Scientist: How does a small helical binder hold a surface where greasy and aromatic side chains lie among arginines, lysines and exposed backbone? That is the problem posed by this TfoX N-terminal domain-containing protein from Opitutaceae.

The target sequence is: MKTPKPTNRHLWLLDPLADEPTLIVRSMFVGQAVYLDGRMVLYLADRAEPWRGVCVPMERDQHPALIAELPALAPHPELPKWLYLPESADTFERDAEWLVSRIQARDSRIGITPTPKKPKRHNPLEQNAGL

The starting binder, our first template, is: SDEDEKLGFSPEAVEEIWDIVDEMGDLMTDVYYFDDPEEKRRLIRRLKELIAEGKRRFPGSPRMQRMIRFAERFIREMEQ

Predicted structure:
């Protein structure tokens, strides 16, 4: 009989999103990637620092605005385009719940869209010279 | 303030370092989004190219060094 894999300790944060029909959760590297409406909006990690807490994928030019609202966020030390909220932060649960509330509200500052698969190139259309 | 700027990198170099680091991060996240093995191999190949570029162009940048170490660990885990 297979034993269950250990559950990521931060998955409870996703409870407010449970009814979202576009919610996708996938294993990614050392944690769980969370997608909503095809955008990657959250990353949950429960390993050793600096992968113990939540990460907020986003465009880097949005960092100042989000940090102003939640000063415990900082660029992730290994993946600095993502903002990071370590589990060791004194207000971790409150701040993580706030992030999820912004995600539920579709805060446009949060998330990145996966790069579309590049279509195979076709040469530009040329008129048939044999006309 | 920017750590590479404190070490004397020009503002243009700092921007180029960030552009490379940001693209490397996007490539790594895209590997997990797509289930197509051909696309994953293409993304990993591009990531290796950026690692080589970063080592060649910005060997003294702490930001580049940390990102390269992280990306190399990522590749090792993906290729096991």
């Amino acid at each position: 009989m297979k034993t269950p894999k250990p559950t990521n300790r931060h998955l409870w944060l996703l409870d407010p999103l449970a009814d979202e029909p576009t919610l996708i959760v996938r294993s990614m590297f050392v944690g769980q990637a969370v997608y909503l409406d095809g955008r990657m909006v959250l990353y949950l990690a429960d390993r050793a620092e600096p992968w113990r807490g939540v990460c907020v994928p986003m465009e880097r030019d949005q960092h100042p605005a989000l940090i102003a609202e939640l000063p415990a966020l900082a660029p992730h030390p290994e993946l600095p385009k993502w903002l990071y909220l370590p589990e060791s932060a004194d207000t971790f649960e409150r701040d993580a719940e706030w992030l999820v509330s912004r995600i539920q509200a579709r805060d446009s500052r949060i998330g990145i869209t996966p790069t579309p698969k590049k279509p195979k190139r076709h040469n530009p259309l040329e008129q048939n010279a044999g006309l | 303030s920017d750590e590479d700027e404190k070490l004397g990198f020009s503002p243009e170099a700092v921007e180029e370092i960030w552009d490379i680091v940001d693209e490397m991060g996007d490539l790594m996240t895209d590997v997990y989004y797509f289930d197509d093995p051909e696309e994953k191999r293409r993304l990993i190949r591009r990531l290796k190219e950026l690692i080589a570029e970063g080592k060649r162009r910005f060997p003294g940048s702490p930001r580049m060094q940390r990102m390269i170490r992280f990306a190399e660990r990522f590749i090792r885990e993906m290729e096991q």

Colleague: Every structure and outcome here is computed, with no experimental check.

Scientist: Take Met28Ile, in binder helix 2. The methionine grazes the target's own Met28 and its Leu79.

Colleague: Predicted binding is essentially unchanged, so the template stays. Isoleucine makes no lasting contact, suggesting that the methionine's light touch contributes little.

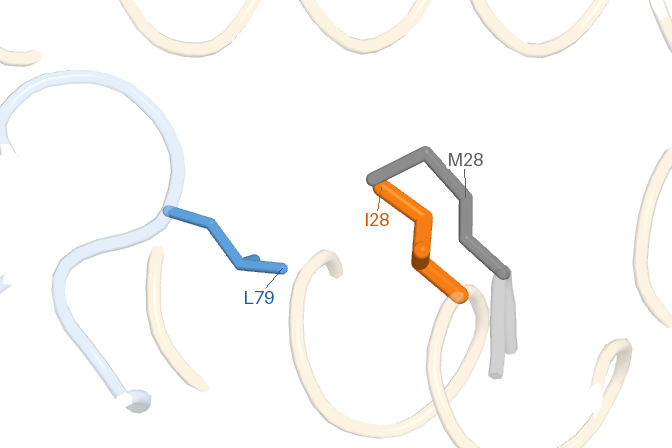
Met28Ile near target Leu79, with the old side chain gray, the new one orange and target residues blue. Only one of the repeated predictions is pictured each time, with dashes for its possible hydrogen bonds; the text counts only contacts that most of the models share.

Scientist: What about Trp18Gln + Asp19Glu? Trp18 rests on target Arg60 and Pro80, while Asp19 has no regular partner.

Colleague: That variant ranks better and becomes the template. Gln18 gives up Pro80 but lies against Arg60 and hydrogen-bonds to it; Glu19 stays unengaged. An amide suits arginine, though neither change can be credited separately.

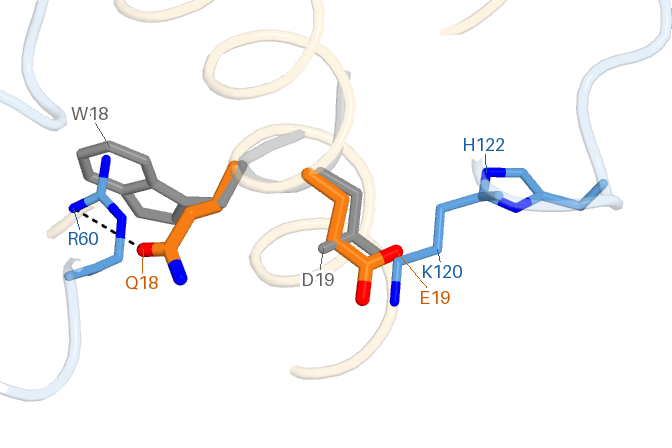
Trp18Gln + Asp19Glu, with the old binder overlaid on the new pose, near target Arg60, Lys120 and His122.

Scientist: And Arg46Val, in helix 3, where the arginine has no steady hold on the target?

Colleague: It scores below the template. Valine has no hold either, so the contacts don't explain this. Its branched side chain may suit the helix poorly.

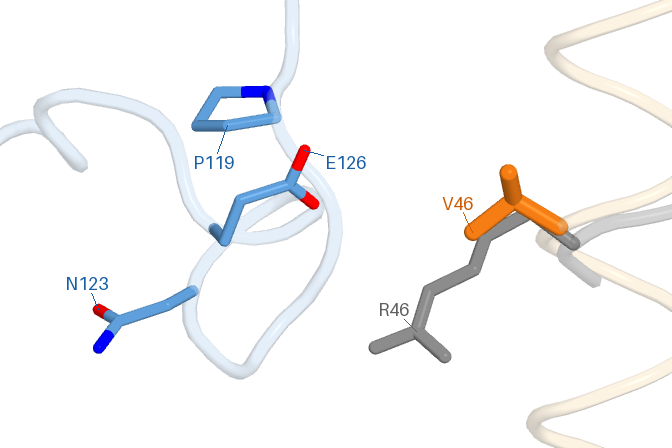
Arg46Val near target Pro119, Asn123 and Glu126.

Scientist: Consider Phe34Leu + Leu50Ala. Phe34, in a binder loop, brushes target Pro116; Leu50, in helix 3, is off the interface.

Colleague: The pair is computed to be unfavorable. The binder shifts, and Leu34 only skims target Thr115. Either losing the ring or weakening the binder's internal packing could be responsible.

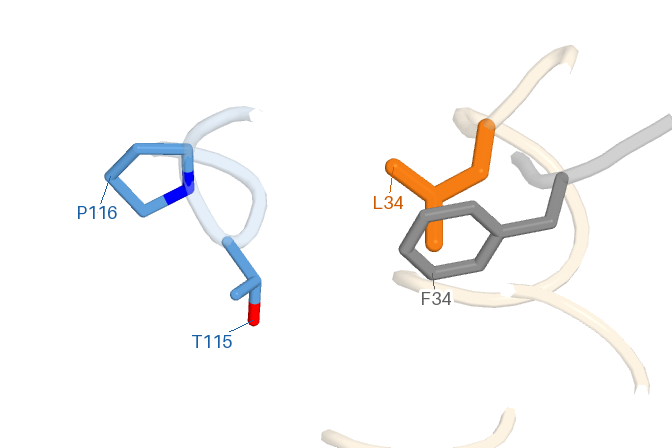
Phe34Leu near target Thr115 and Pro116.

Scientist: How does Phe70Trp fare? That helix 4 ring sits against target Phe29, Trp51 and Glu78.

Colleague: It comes out ahead in the prediction and is carried forward. Tryptophan keeps those neighbors and reaches target Leu79 as the binder resettles, although binder Arg73 loses its salt bridge to Glu78. The broader ring probably covers this largely hydrophobic patch more fully.

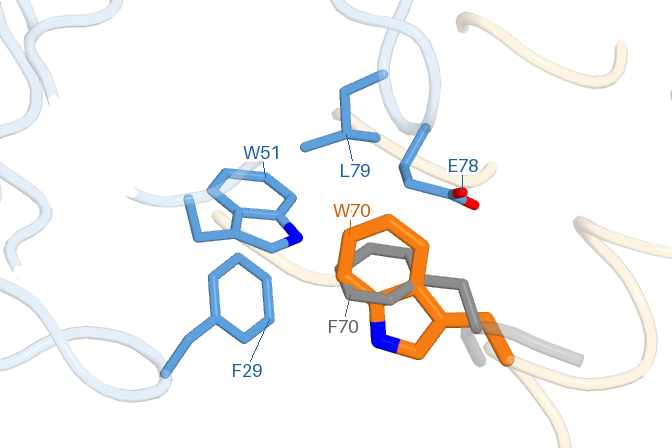
Phe70Trp among target Phe29, Trp51, Glu78 and Leu79.

Scientist: Val31 in helix 2 has no stable target contact. What does Val31Ala do?

Colleague: Predicted binding is greatly reduced. Alanine is also clear of the target, but binder Thr29 loses touch with target Phe29. Valine may brace the interface from within the binder.

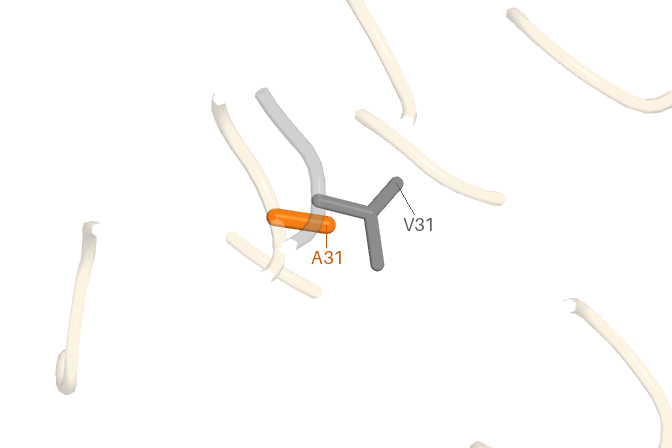
Val31Ala, with no target residue close enough to draw.

Scientist: Try Tyr32Val + Arg45Lys. Tyr32 lies on target Met28 and Phe29 and hydrogen-bonds to the Phe29 backbone; Arg45 has no steady partner.

Colleague: This ranks far worse. In a shifted pose, Val32 meets target Arg26, Met28 and Tyr35 but leaves Phe29, while Lys45 remains free. Losing tyrosine's ring and hydroxyl is a plausible cause, though the changes aren't separated.

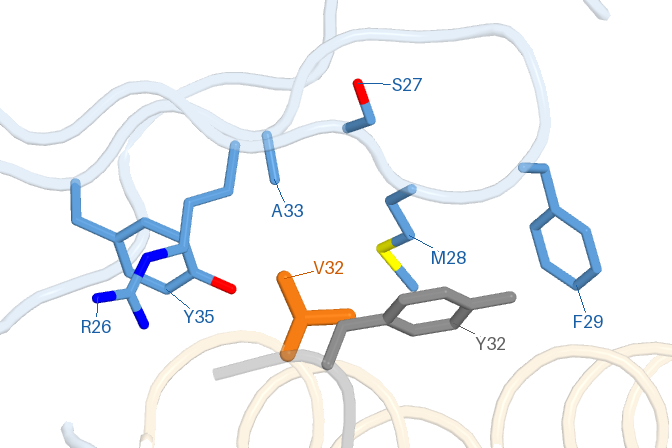
Tyr32Val beside target Arg26, Met28, Phe29 and Tyr35.

Scientist: What of Gly25Ala, where helix 2 passes lightly over target Leu79?

Colleague: It falls far behind in the prediction. The methyl group presses on Leu79, the binder moves, and its Thr29 and Phe74 both lose target Phe29. Alanine may add bulk at a close approach without offering a compensating polar bond.

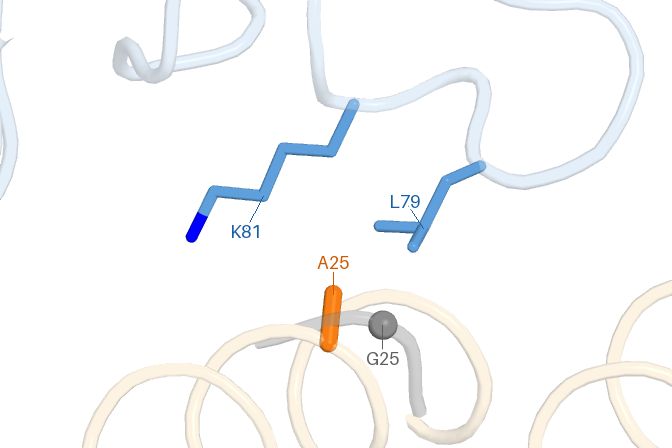
Gly25Ala beside target Leu79 and Lys81.

Scientist: Glu49Arg reverses a charge in helix 3, at a residue with no lasting target contact. Does that register?

Colleague: It scores level with the template, which stays. Arginine finds no partner either, so charge here seems to matter little.

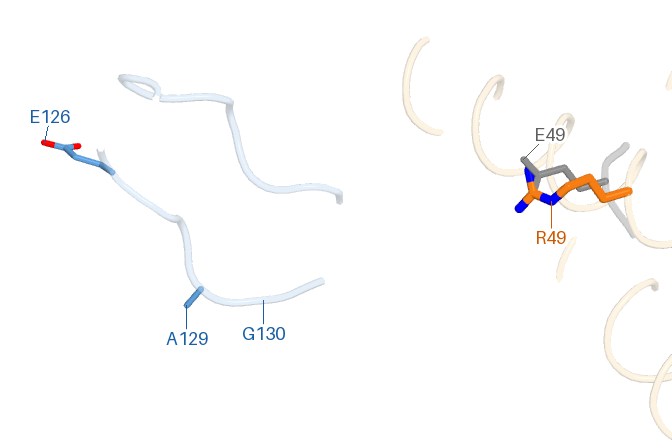
Glu49Arg near target Glu126, Ala129 and Gly130.

Scientist: Suppose we restore tryptophan with Gln18Trp. The glutamine touches and hydrogen-bonds to target Arg60.

Colleague: Predicted binding is about the same, and Gln18 remains. Tryptophan trades the hydrogen bond for contact with both Arg60 and Pro80. Either arrangement seems adequate in this template, which cautions against crediting the earlier gain to glutamine alone.

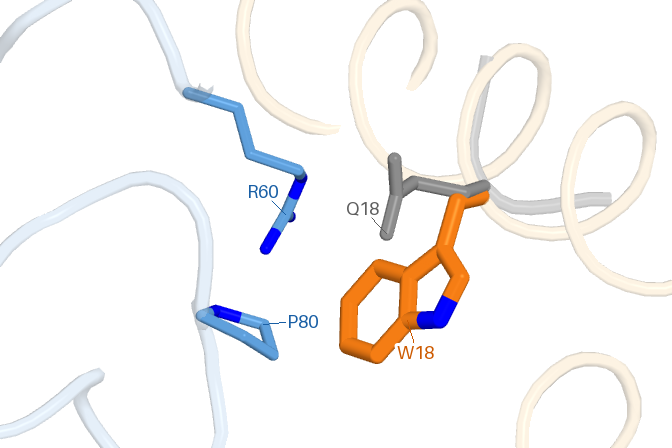
Gln18Trp beside target Arg60 and Pro80.

Scientist: And Tyr32Leu by itself, replacing the ring that rests on target Met28 and Phe29?

Colleague: It is computed to be strongly unfavorable. Leucine contacts target Met28, Trp82 and Tyr35 in an altered pose, but not Phe29, and binder Gln18 comes away from Arg60. Hydrophobicity alone apparently cannot replace tyrosine's flat ring and backbone hydrogen bond.

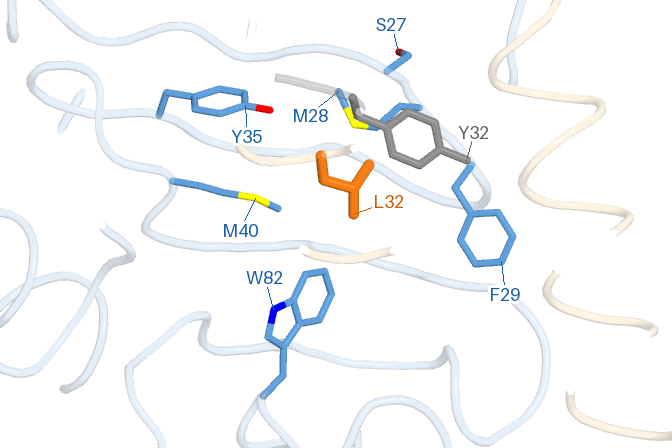
Tyr32Leu among target Met28, Phe29, Tyr35 and Trp82.

Scientist: What happens with Arg42Lys? This helix 3 arginine skirts target Pro116, Lys117 and Lys118.

Colleague: The ranking hardly moves, so we keep the template. Lysine retains the charge and drops those glancing contacts, which are probably dispensable.

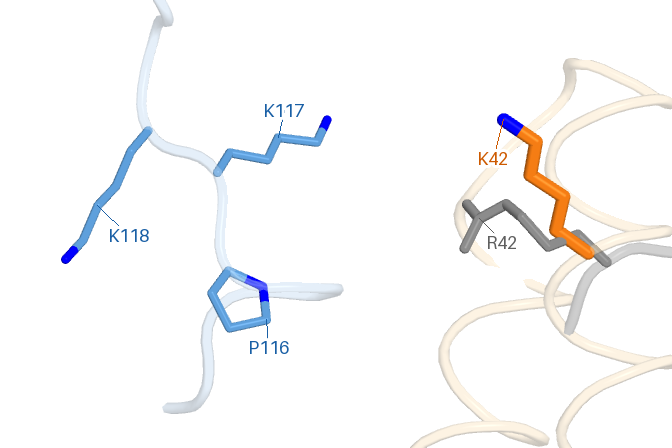
Arg42Lys near target Pro116, Lys117 and Lys118.

Scientist: Take Asp30Thr + Asp35Gln. Asp30 sits against target Pro114, and Asp35, in the loop, forms a salt bridge with target Arg26.

Colleague: Together they score far below the template. Thr30 hydrogen-bonds to the Pro114 backbone, but Gln35 only brushes Arg26, and binder Tyr33 loses its backbone bond to that arginine as the pose changes. Removing acids from a basic surface could be costly, though we can't apportion the loss.

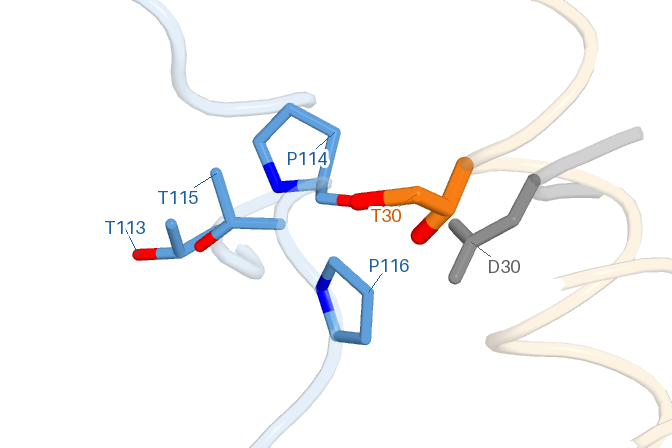
Asp30Thr near target Thr113, Pro114, Thr115 and Pro116.

Scientist: How about Tyr32Asn + Tyr33Trp? Tyr32 holds target Met28 and Phe29; Tyr33 lies on target Tyr35 and Pro114, with a backbone bond to Arg26.

Colleague: Predicted binding is sharply reduced. Trp33 adds target Ile24 and Gly38, and Asn32 hydrogen-bonds to target Arg26 and Ser27, yet the binder slides and position 32 leaves Phe29. That resembles the other Tyr32 replacements, so Trp33 can't be judged independently.

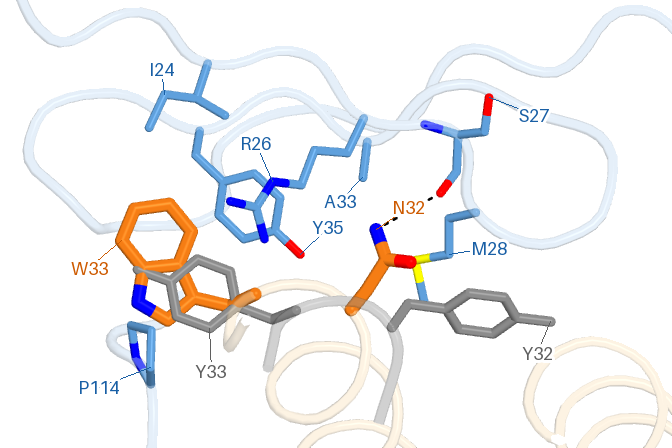
Tyr32Asn + Tyr33Trp near target Ile24, Arg26, Ser27, Met28, Tyr35 and Pro114.

Scientist: Asp22, in helix 2, forms a salt bridge with target Arg60 and touches Lys81. What does Asp22Gln give?

Colleague: A variant that ranks much worse. Glutamine settles against target Leu79 and Lys81, bonding to the Lys81 backbone, and the pose shifts. Letting go of Arg60 is a likely reason.

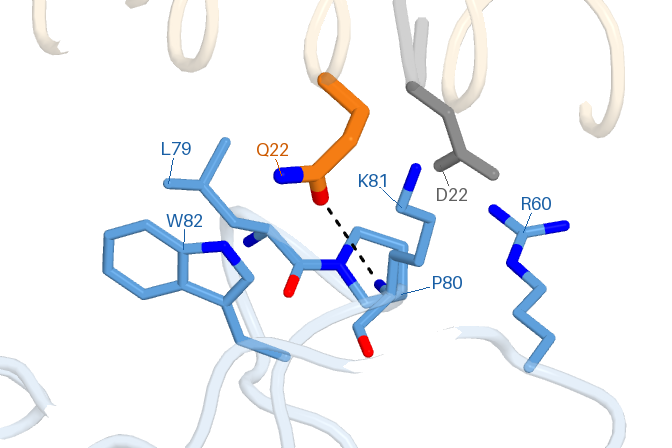
Asp22Gln near target Arg60, Leu79 and Lys81.

Scientist: Phe74Tyr adds a hydroxyl to a helix 4 ring resting on target Phe29. What follows?

Colleague: It comes out far behind in the prediction. Tyrosine fails to maintain that contact, perhaps because its hydroxyl is awkward to accommodate in nonpolar surroundings.

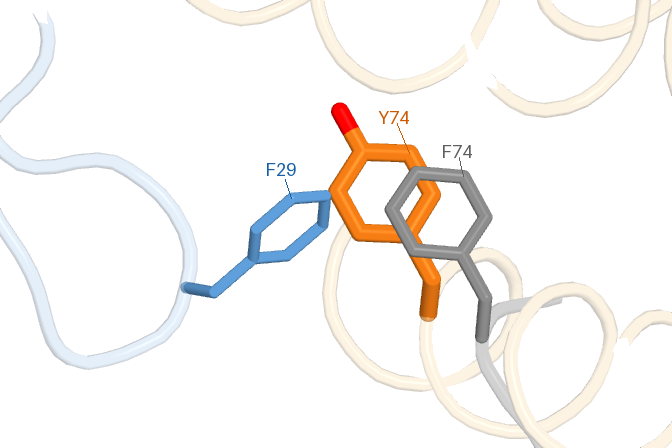
Phe74Tyr near target Phe29.

Scientist: Return to the glycine that grazes target Leu79. What about Gly25Gln?

Colleague: Predicted binding is improved, and this becomes the template. As the pose adjusts, glutamine lies along target Leu79 and Lys81 and hydrogen-bonds to the backbone of both, although binder Gln18 loses its hydrogen bond to Arg60. Unlike alanine, glutamine has the reach and polar tip to bind that loop, which probably repays its bulk.

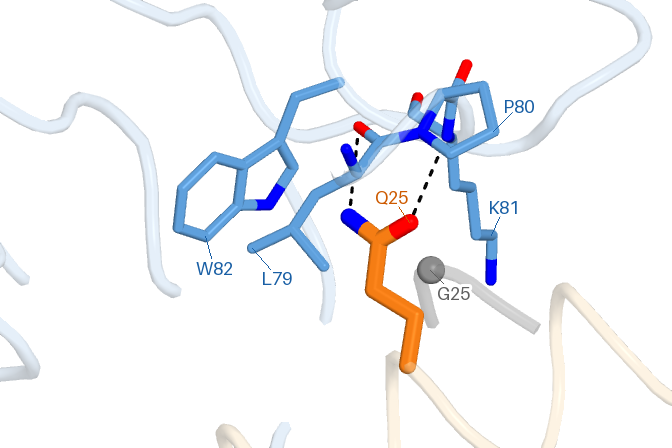
Gly25Gln beside target Leu79, Pro80, Lys81 and Trp82.

Scientist: And Asp22Tyr, replacing the acid that pairs with target Arg60 and touches Lys81?

Colleague: It ranks alongside the template, so Asp22 stays. The ring lies against Arg60, Pro80 and Lys81. That packing may substitute for the salt bridge: tyrosine stays with Arg60, whereas glutamine, in the earlier template, does not.

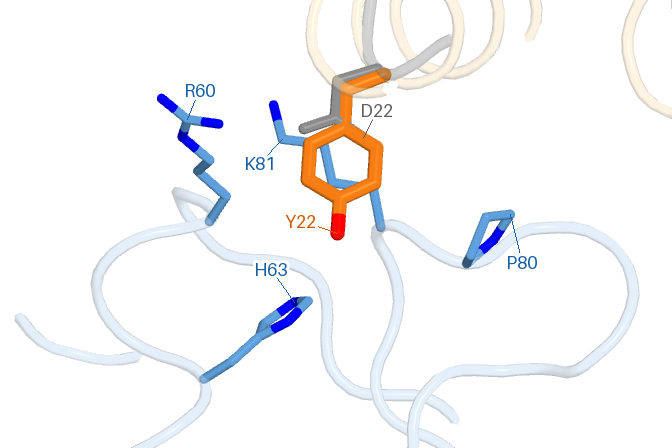
Asp22Tyr near target Arg60, His63, Pro80 and Lys81.

Scientist: Consider Asp22Gln + Glu23Gln. Asp22 again starts against target Arg60 and Lys81, while Glu23 has no regular partner.

Colleague: The pair is computed to be highly unfavorable. The placement is too uncertain to assign contacts. The outcome echoes Asp22Gln alone, and losing another acid might weaken attraction to this basic region.

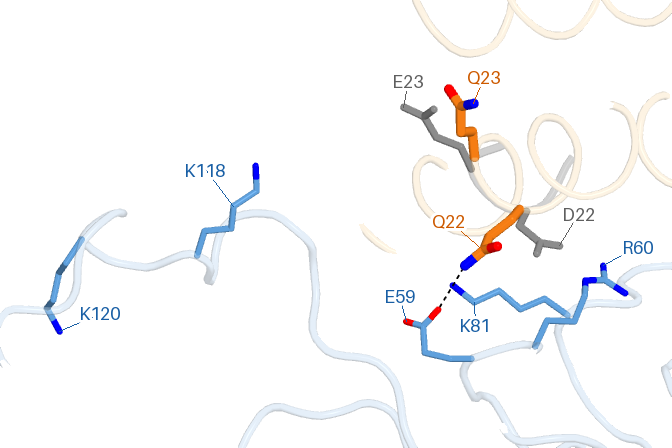
Asp22Gln + Glu23Gln near target Glu59, Arg60, Lys81, Lys118 and Lys120.

Scientist: Which design is best overall?

Colleague: The one carrying Trp18Gln + Asp19Glu + Gly25Gln + Phe70Trp. It ranks far above the starting binder, with a confidently predicted interface.

Its sequence is: SDEDEKLGFSPEAVEEIQEIVDEMQDLMTDVYYFDDPEEKRRLIRRLKELIAEGKRRFPGSPRMQRMIRWAERFIREMEQ

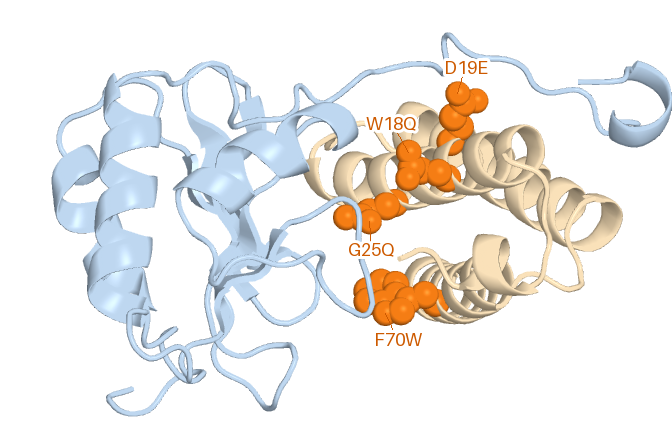
The final complex, with the target pale blue, the binder pale orange and side chains that differ from the start as orange spheres.

Scientist: So what does this target want from a binder?

Colleague: The predictions favor aromatics around target Phe29: Tyr32 with its backbone hydrogen bond, a broad Trp70 and a hydroxyl-free Phe74. Binder Thr29 and Tyr33 extend the interface across target Met28, Trp82, Tyr35 and Pro114.

Along the polar edge, they favor Gln25 for the backbone of target Leu79 and Lys81, and aspartate or tyrosine at binder position 22 to engage Arg60. Binder Asp26 and Asp35 pair with target Lys81 and Arg26, while position 18 accepts glutamine or tryptophan.

They argue against smaller residues at binder position 32, alanine at 25, glutamine at 22 and tyrosine at 74. Even away from the interface, they disfavor trimming Val31 to alanine or replacing Arg46 with valine.